Engineer: A tryptophan stands among the lysines and arginines of one helix at this site. The target is an archaeal ACB domain-containing protein, and the binder is a 91-residue minibinder.

Target sequence: MTLRTKFKLAQRRVWKLPGKPSDKELLELYALFKQATVGDSPTRPTKTGLRERWKWKFWKRLQGISSNEAMTRYCDKVDALMSASA

Starting design: SAFEARERARERAQNLFRRALIHPDESVGIAILRRAMRALGVPVPGEDEDEGESEDEISERVIRRMRRLIEEGRSLARIAELLERFGIEAQ

Predicted structure:
């Protein structure tokens, strides 16, 4: 199974995560997804609001990470979250 | 107990709502919420003629209304069912 196929499957599995992932865990998944699909964040936030600023802040911390590395980390994180709630 | 079942339903609805809120494609996250509101038969912000509002302002009203529906506690199991179904369908 290719990394890209694993990444697409992981996206669907996020909707089936058991338990209550923390806001931090969900923001980390968001950031990895943006880094994997878009690349580096803008140099400053493009939207207003606290939620949007945290989304940007988590994404910006991944600056320079390659798409393949971000996909790998995303998949590993989803796997860990699926396992932790058993 | 009925209390425990209702609180589990609220928690499930809240968790699914949070997943839509930080969807990596923001328009998809909002579309999931709008679709759920339509299925519930409640007014959806931005589907009336709302002049002068930006897409971002309308999106924030959609978010705020769904949060209020979950806080009010009506149809919690239905909300959770719809959010899960439409979230999966949107991927």
């Amino acid at each position: 199974m290719t990394l890209r196929t694993k990444f697409k499957l992981a996206q669907r599995r996020v909707w089936k995560l058991p338990g209550k992932p923390s806001d931090k865990e969900l923001l980390e998944l968001y950031a990895l997804f943006k880094q994997a699909t878009v690349g580096d964040s803008p140099t400053r936030p493009t939207k207003t609001g606290l939620r949007e600023r945290w989304k940007w802040k988590f994404w910006k911390r991944l600056q320079g990470i390659s798409s393949n590395e971000a996909m790998t980390r995303y998949c590993d994180k989803v796997d860990a979250l699926m396992s932790a709630s058993a | 107990s009925a209390f425990e079942a209702r609180e589990r339903a609220r928690e499930r609805a809240q968790n699914l709502f949070r997943r839509a809120l930080i969807h990596p494609d923001e328009s998809v996250g909002i579309a999931i919420l709008r679709r759920a509101m339509r299925a519930l038969g409640v007014p959806v912000p931005g589907e009336d003629e709302d002049e002068g509002e930006s897409e971002d302002e309308i999106s924030e009203r959609v978010i705020r209304r769904m949060r209020r529906l979950i806080e009010e506690g009506r149809s919690l199991a239905r909300i959770a069912e719809l959010l899960e179904r439409f979230g999966i369908e949107a991927q």

Analyst: That tryptophan is target W15, and binder L16, R19, I32, I88 and Q91 gather around it. Every structure and binding effect here is computed, not measured.

Engineer: With the start as the reference, take L to A at position 16 and L to Y at position 83. Better, worse or tie?

Analyst: Predicted far worse. Binder L16 in helix 1 rests against target W15, while L83 in helix 4 only grazes it. The variant cannot be placed reliably. Alanine may cover too little of the ring, or tyrosine may crowd it.

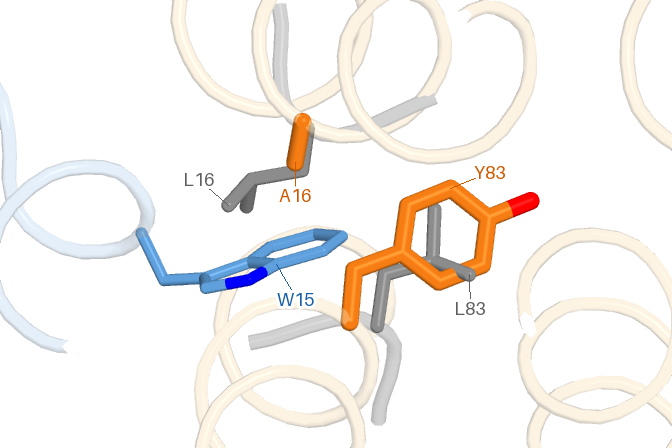
L to A at position 16 and L to Y at position 83 beside target W15, with old side chains gray, new ones orange and target residues blue. Throughout, dashed lines are the polar contacts of just the one model drawn; only those that persist from model to model count as bonds in the text.

Engineer: What is the expected outcome of E to H at position 26 with E to F at position 84?

Analyst: The model predicts improved binding, and this becomes the reference. Binder E26 in helix 2 pairs with target K47 but sits near the like-charged E52; histidine only brushes target E52 and K55. In helix 4, F84 lies against target K16, where glutamate merely skimmed W15. Binder R19 and Q91 also gain hydrogen bonds. Less repulsion, added nonpolar contact, or both could account for it.

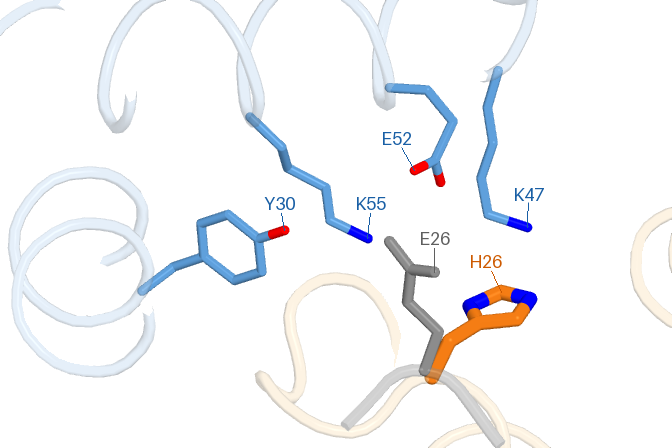
E to H at position 26, with target Y30, K47, E52 and K55.

Engineer: Up, down or flat for N to L at position 15?

Analyst: Sharply down, by prediction. Binder N15 in helix 1 hydrogen-bonds to the backbone of target G19 and leans on K20. With leucine, no dependable complex emerges. A bulkier, nonpolar side chain seems ill suited to this exposed backbone.

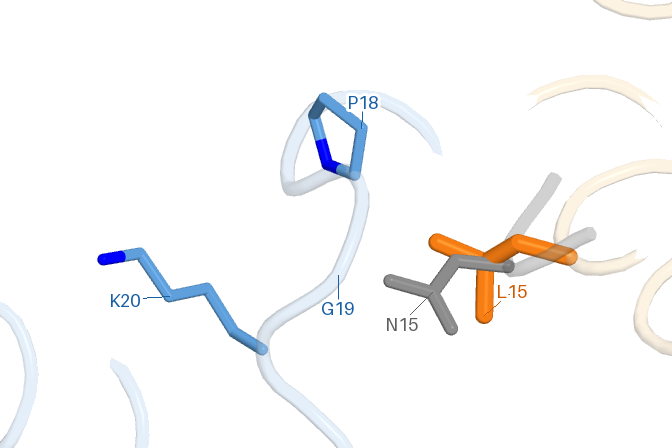
N to L at position 15, with target P18, G19 and K20.

Engineer: How does R to H at position 18 with E to I at position 60 fare?

Analyst: It is predicted to fare far worse. Binder R18 in helix 1 bonds to the backbone of target P21, forms a salt bridge with D23 and touches L26. Binder E60 in helix 3 pairs with target R51. Both charges go, and the binder's placement becomes uncertain, so either loss could matter.

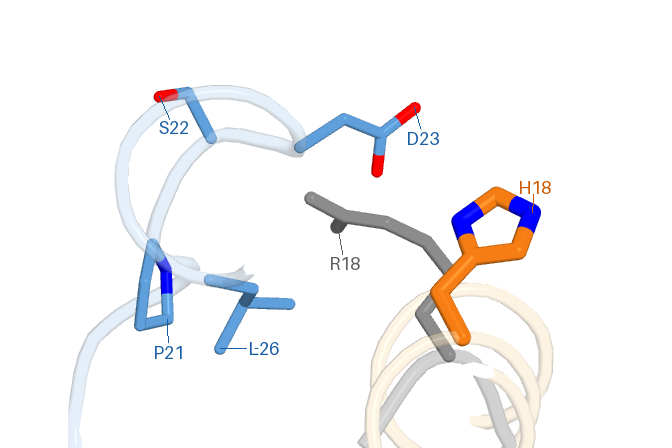
R to H at position 18, with target P21, S22, D23 and L26.

Engineer: How would you tag E to Y at position 11 with R to S at position 19?

Analyst: Much worse in the prediction. In helix 1, binder E11 forms a salt bridge with target K20, and R19 bonds to the backbone of target V14, W15 and L17. The variant finds no trustworthy fit. Tyrosine lacks the charge and serine the reach, but their effects cannot be separated.

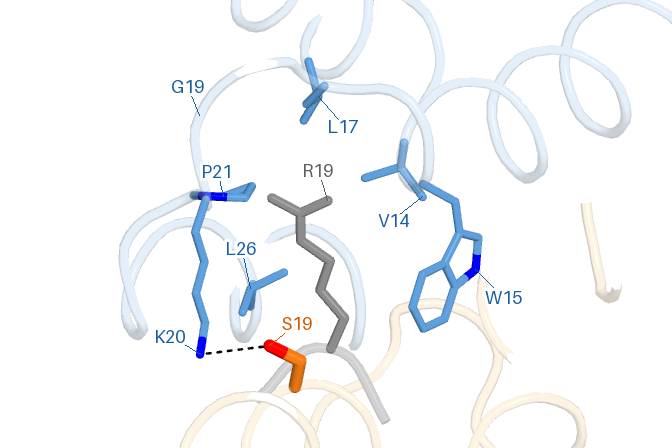
R to S at position 19, with target V14, W15, L17 and nearby residues.

Engineer: What do you expect from R to E at position 18 and E to F at position 60?

Analyst: Binding is expected to be greatly diminished. Glutamate would face target D23 with a like charge, and phenylalanine cannot replace the salt bridge to target R51. The predicted complex is too uncertain to show new contacts.

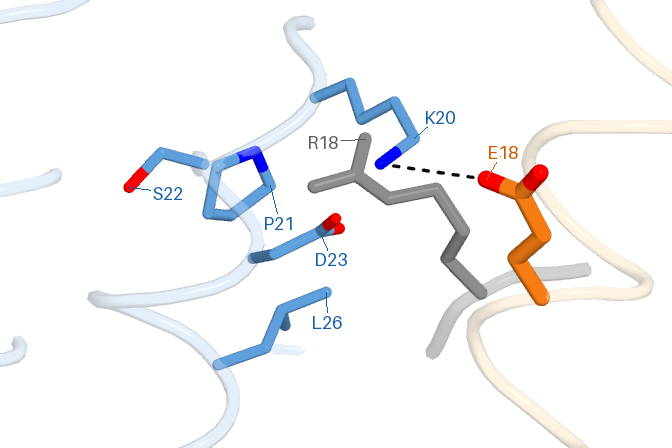
R to E at position 18, with target P21, D23, L26 and their neighbors.

Engineer: Which way does predicted binding go with R to F at position 18 and I to W at position 22?

Analyst: Far down, as computed. Binder F18 loses arginine's polar bonds and hardly reaches target L26. In helix 1, binder I22 touches that same leucine, whereas W22 spreads across target D23, L26, L27, R51 and K55 and hydrogen-bonds to D23. Binder E11 also loses close contact with target K20. A broader footprint evidently does not guarantee a better design.

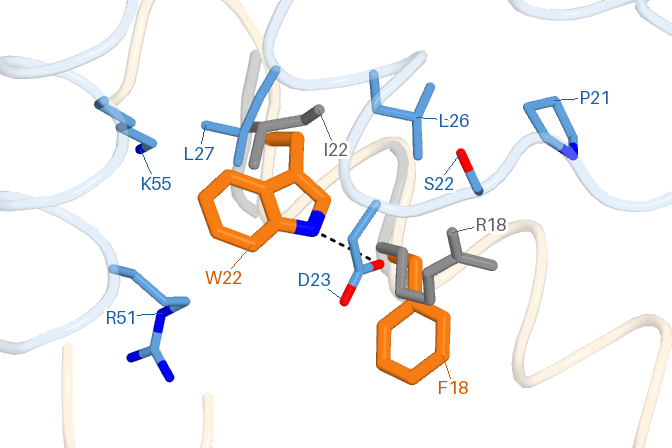
I to W at position 22 and R to F at position 18, with target D23, L26, L27, R51 and K55.

Engineer: How does N to H at position 15 with L to K at position 83 compare?

Analyst: It fares far worse in the modelling, with no credible placement. Histidine puts a ring where asparagine meets target G19 and K20, and lysine brings a charge near target W15. Either might disturb the fit.

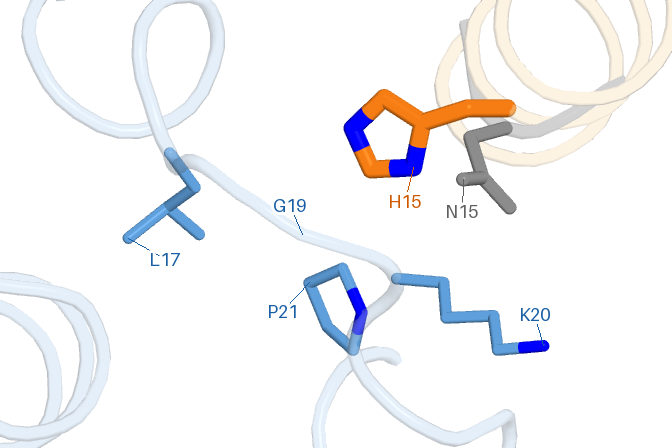
N to H at position 15, laid onto the earlier design's pose, with target L17, G19, K20 and P21.

Engineer: Better, worse or tie for I to V at position 22 and E to L at position 60?

Analyst: Predicted worse. Valine keeps isoleucine's contact with target L26, but binder L60 makes no lasting contact in place of the bridge to target R51. That lost pairing is the visible suspect, though the shorter valine may contribute.

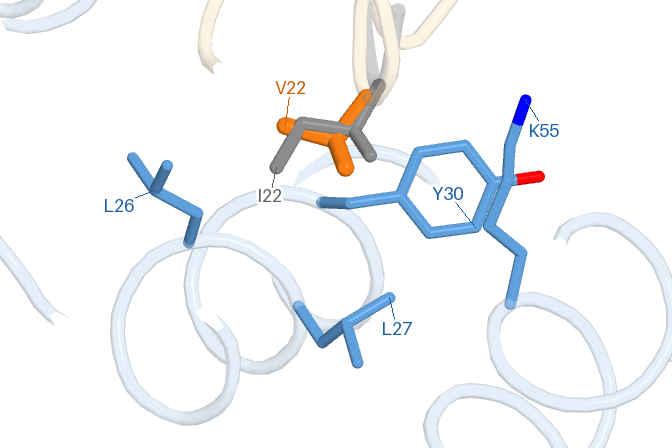
I to V at position 22, with target L26, L27, Y30 and K55.

Engineer: What is the likely outcome of R to Q at position 19 with L to I at position 83?

Analyst: Binding is predicted to improve, making this the reference. Binder Q19 keeps the backbone bond to target V14 and nestles against V14 and W15, giving up arginine's bonds to W15 and L17. Binder I83 grazes target W15 just as leucine does. A neutral hydrogen-bond donor may suit this positively charged helix, though neither change is tested alone.

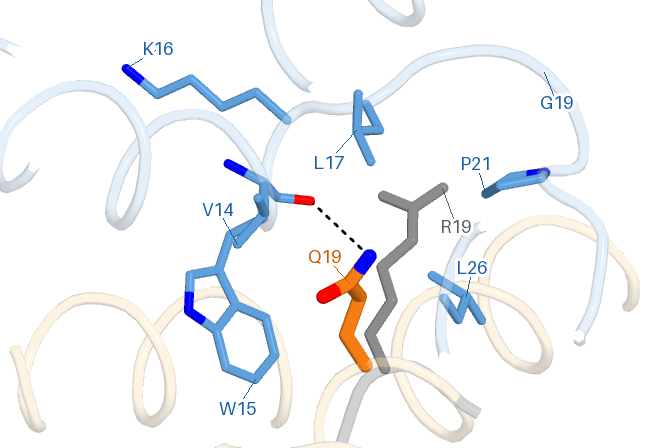
R to Q at position 19, with target V14, W15, L17 and surrounding residues.

Engineer: Is I to T at position 63 up, down or flat?

Analyst: Predicted steeply down. Either side chain in helix 3 only skims target R51, yet binder E60 loses its bridge to that arginine, and binder Q91 its bond to target Q11. Isoleucine may support the binder's shape, an indirect role that a smaller, polar threonine could fill poorly.

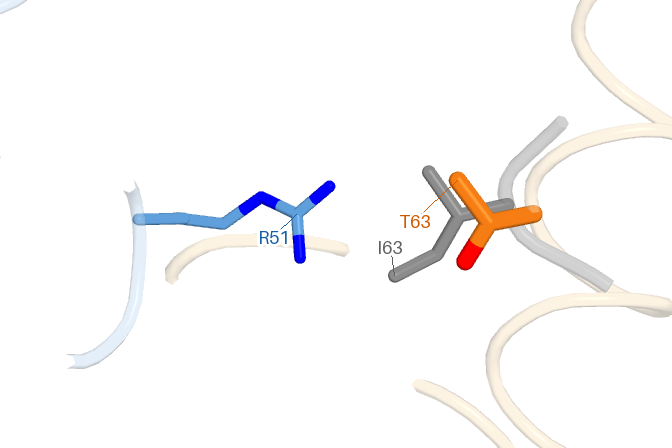
I to T at position 63, with target R51.

Engineer: How does E to Q at position 60 fare?

Analyst: Far worse, the prediction says. Glutamine keeps the shape but drops the charge, and the bridge to target R51 disappears, as does one between binder D56 and target K47. A new bond from binder R18 to the backbone of target S22 does not compensate. This single change suggests that the acid matters.

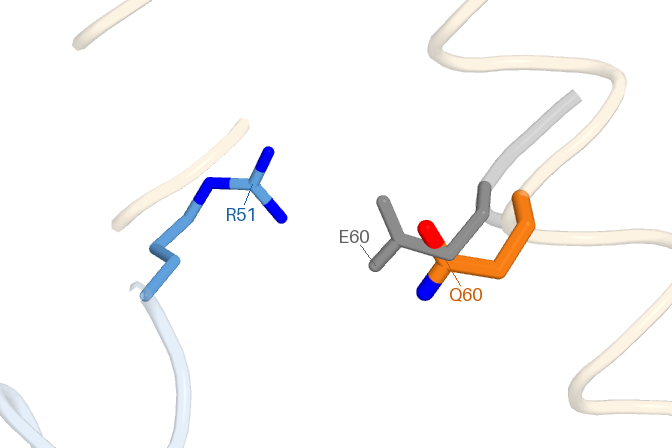
E to Q at position 60, with target R51.

Engineer: Which tag fits L to A at position 21?

Analyst: Much worse, as modelled. Binder L21 in helix 1 lies against target R51, and with alanine the binder has no reliable position. Leucine plausibly cushions the nonpolar stem of that arginine, and may also support the binder's own core.

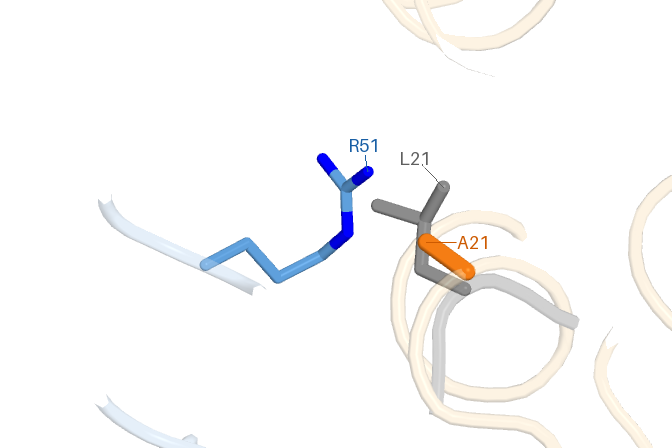
L to A at position 21, with target R51.

Engineer: What is expected of L to V at position 16 with R to F at position 18?

Analyst: Much weaker predicted binding, and no convincing complex. Valine offers target W15 less reach than leucine and favors helices less, while phenylalanine cannot pair with target D23. The two may share the blame.

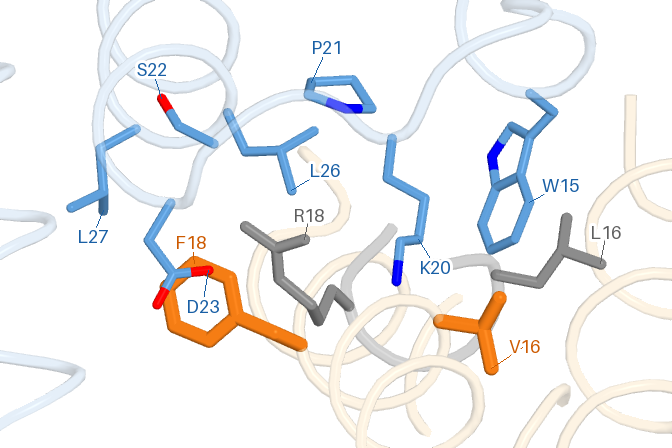
R to F at position 18 and L to V at position 16, with target W15, P21, D23 and L26.

Engineer: Up, down or flat for E to S at position 11 and N to Y at position 15?

Analyst: Well down in the prediction. Binder E11 only brushes target K20 in this reference, as does serine. Binder Y15 trades the backbone bond to target G19 for one to V14 and rests on P21. Binder Q19 loses snug contact with target V14, and Q91 its bond to target Q11, so the large ring may displace the binder.

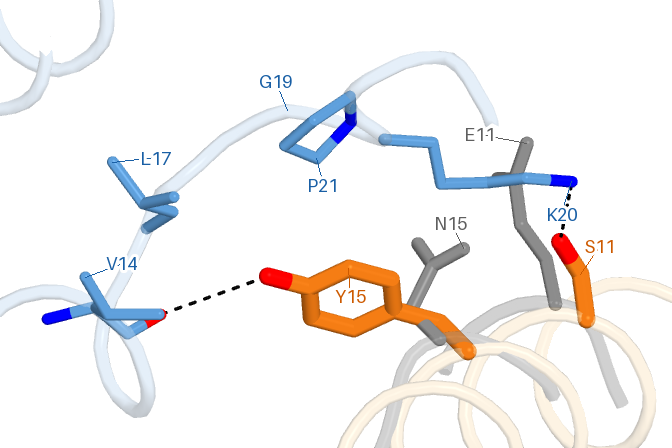
N to Y at position 15 and E to S at position 11, with target V14, G19, K20 and P21.

Engineer: How does I to V at position 22 with H to E at position 23 do?

Analyst: It is computed to fare far worse, without a settled placement. Binder I22 now touches target L26, L27, Y30 and K55, while H23 lightly meets target W15, Y30 and K55. Valine could underfill the patch, and glutamate could be costly to bury beside those rings.

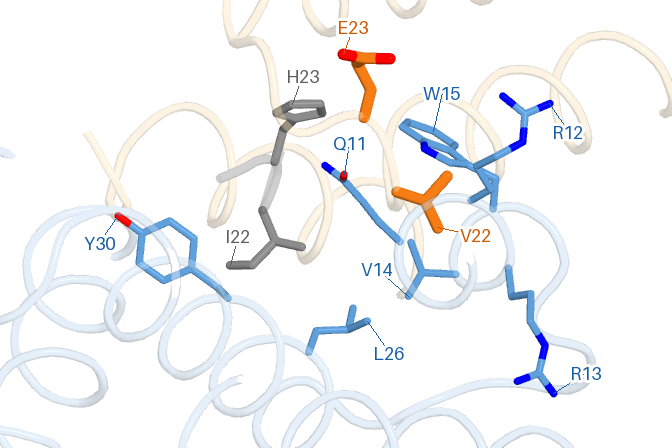
I to V at position 22 and H to E at position 23, laid onto the earlier design's pose, with target V14, W15, L26 and Y30.

Engineer: Better, worse or tie for N to T at position 15 and I to M at position 88?

Analyst: A predicted tie, so the reference stays. Binder T15 gives up the bond to target G19 and touches P21. In helix 4, M88 keeps isoleucine's contact with target W15 and adds K16. Binder Q91 gains target W15, while I22 loses target Y30. Both changes may be tolerated, or they may cancel.

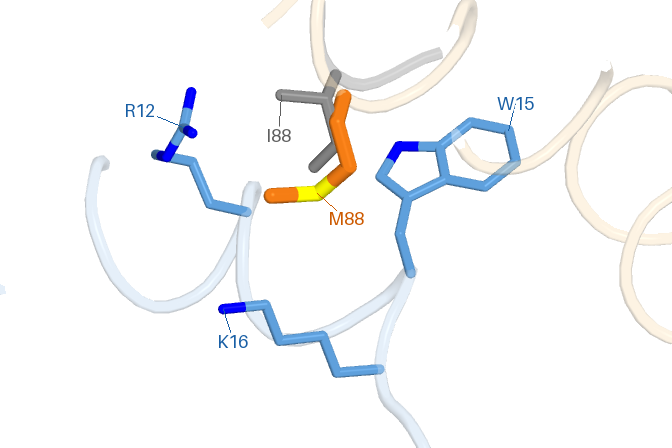
I to M at position 88, with target R12, W15 and K16.

Engineer: What outcome do you expect for D to P at position 25?

Analyst: Binding is expected to improve, and this design becomes the reference. Binder D25, in the loop after helix 1, has no consistent partner, whereas proline settles against target F33. Its nonpolar ring suits that aromatic face and may stiffen the loop. Neighbors shift too: binder N15 exchanges its bond to target G19 for contact with K20, and binder Q19 moves from lying against target V14 to L26.

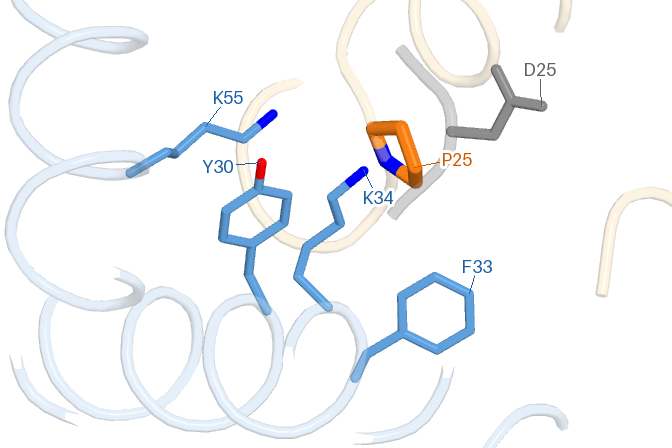
D to P at position 25, with target Y30, F33, K34 and K55.

Engineer: Which direction for P to D at position 25 with H to W at position 26?

Analyst: Predicted far down, with no dependable fit. This removes proline's contact with target F33 and replaces binder H26, which now touches target K47 and hydrogen-bonds to E52. Earlier references fit with D25, so the bulky tryptophan is probably part of the trouble.

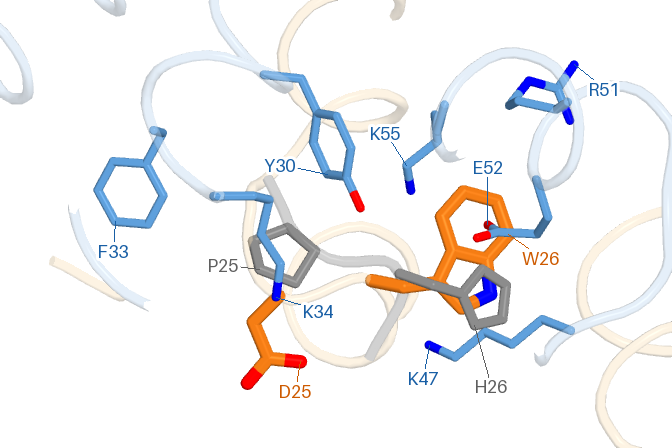
H to W at position 26 and P to D at position 25, with target F33, K47, E52 and nearby residues.

Engineer: Which design is best overall?

Analyst: The one carrying R to Q at position 19, D to P at position 25, E to H at position 26, L to I at position 83 and E to F at position 84. It is predicted to be far better than the start, with a confidently modelled interface.

Final design: SAFEARERARERAQNLFRQALIHPPHSVGIAILRRAMRALGVPVPGEDEDEGESEDEISERVIRRMRRLIEEGRSLARIAELIFRFGIEAQ

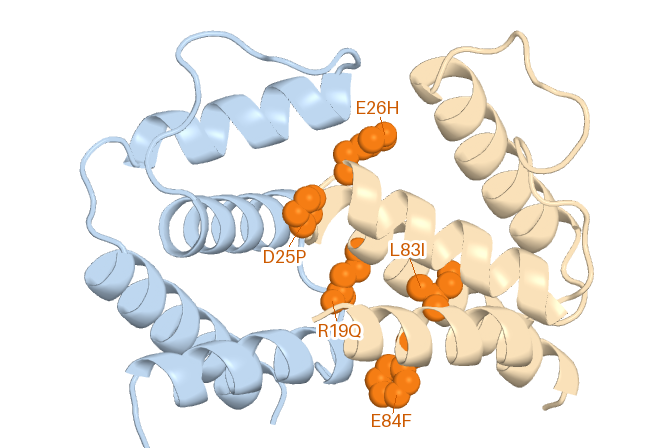
The final complex, with the target pale blue, the binder pale orange and side chains that differ from the start as orange spheres.

Engineer: What does this target want from a binder?

Analyst: The predictions favor nonpolar cover for target W15, from binder L16, I32, F84 and I88, with Q19 bonding to the nearby backbone. They favor binder L21 against target R51, I22 against target L26 and L27, P25 against target F33, and H26 bonding to target E52.

They also favor keeping binder R18 opposite target D23, although it is never changed alone, and a small polar residue at binder position 15. Binder E60 and I63 look worth keeping, even though the final interface shows neither in direct contact. The predictions disfavor shrinking binder positions 16, 21 and 22, neutralizing positions 18 and 60, and placing large rings at positions 15 and 26.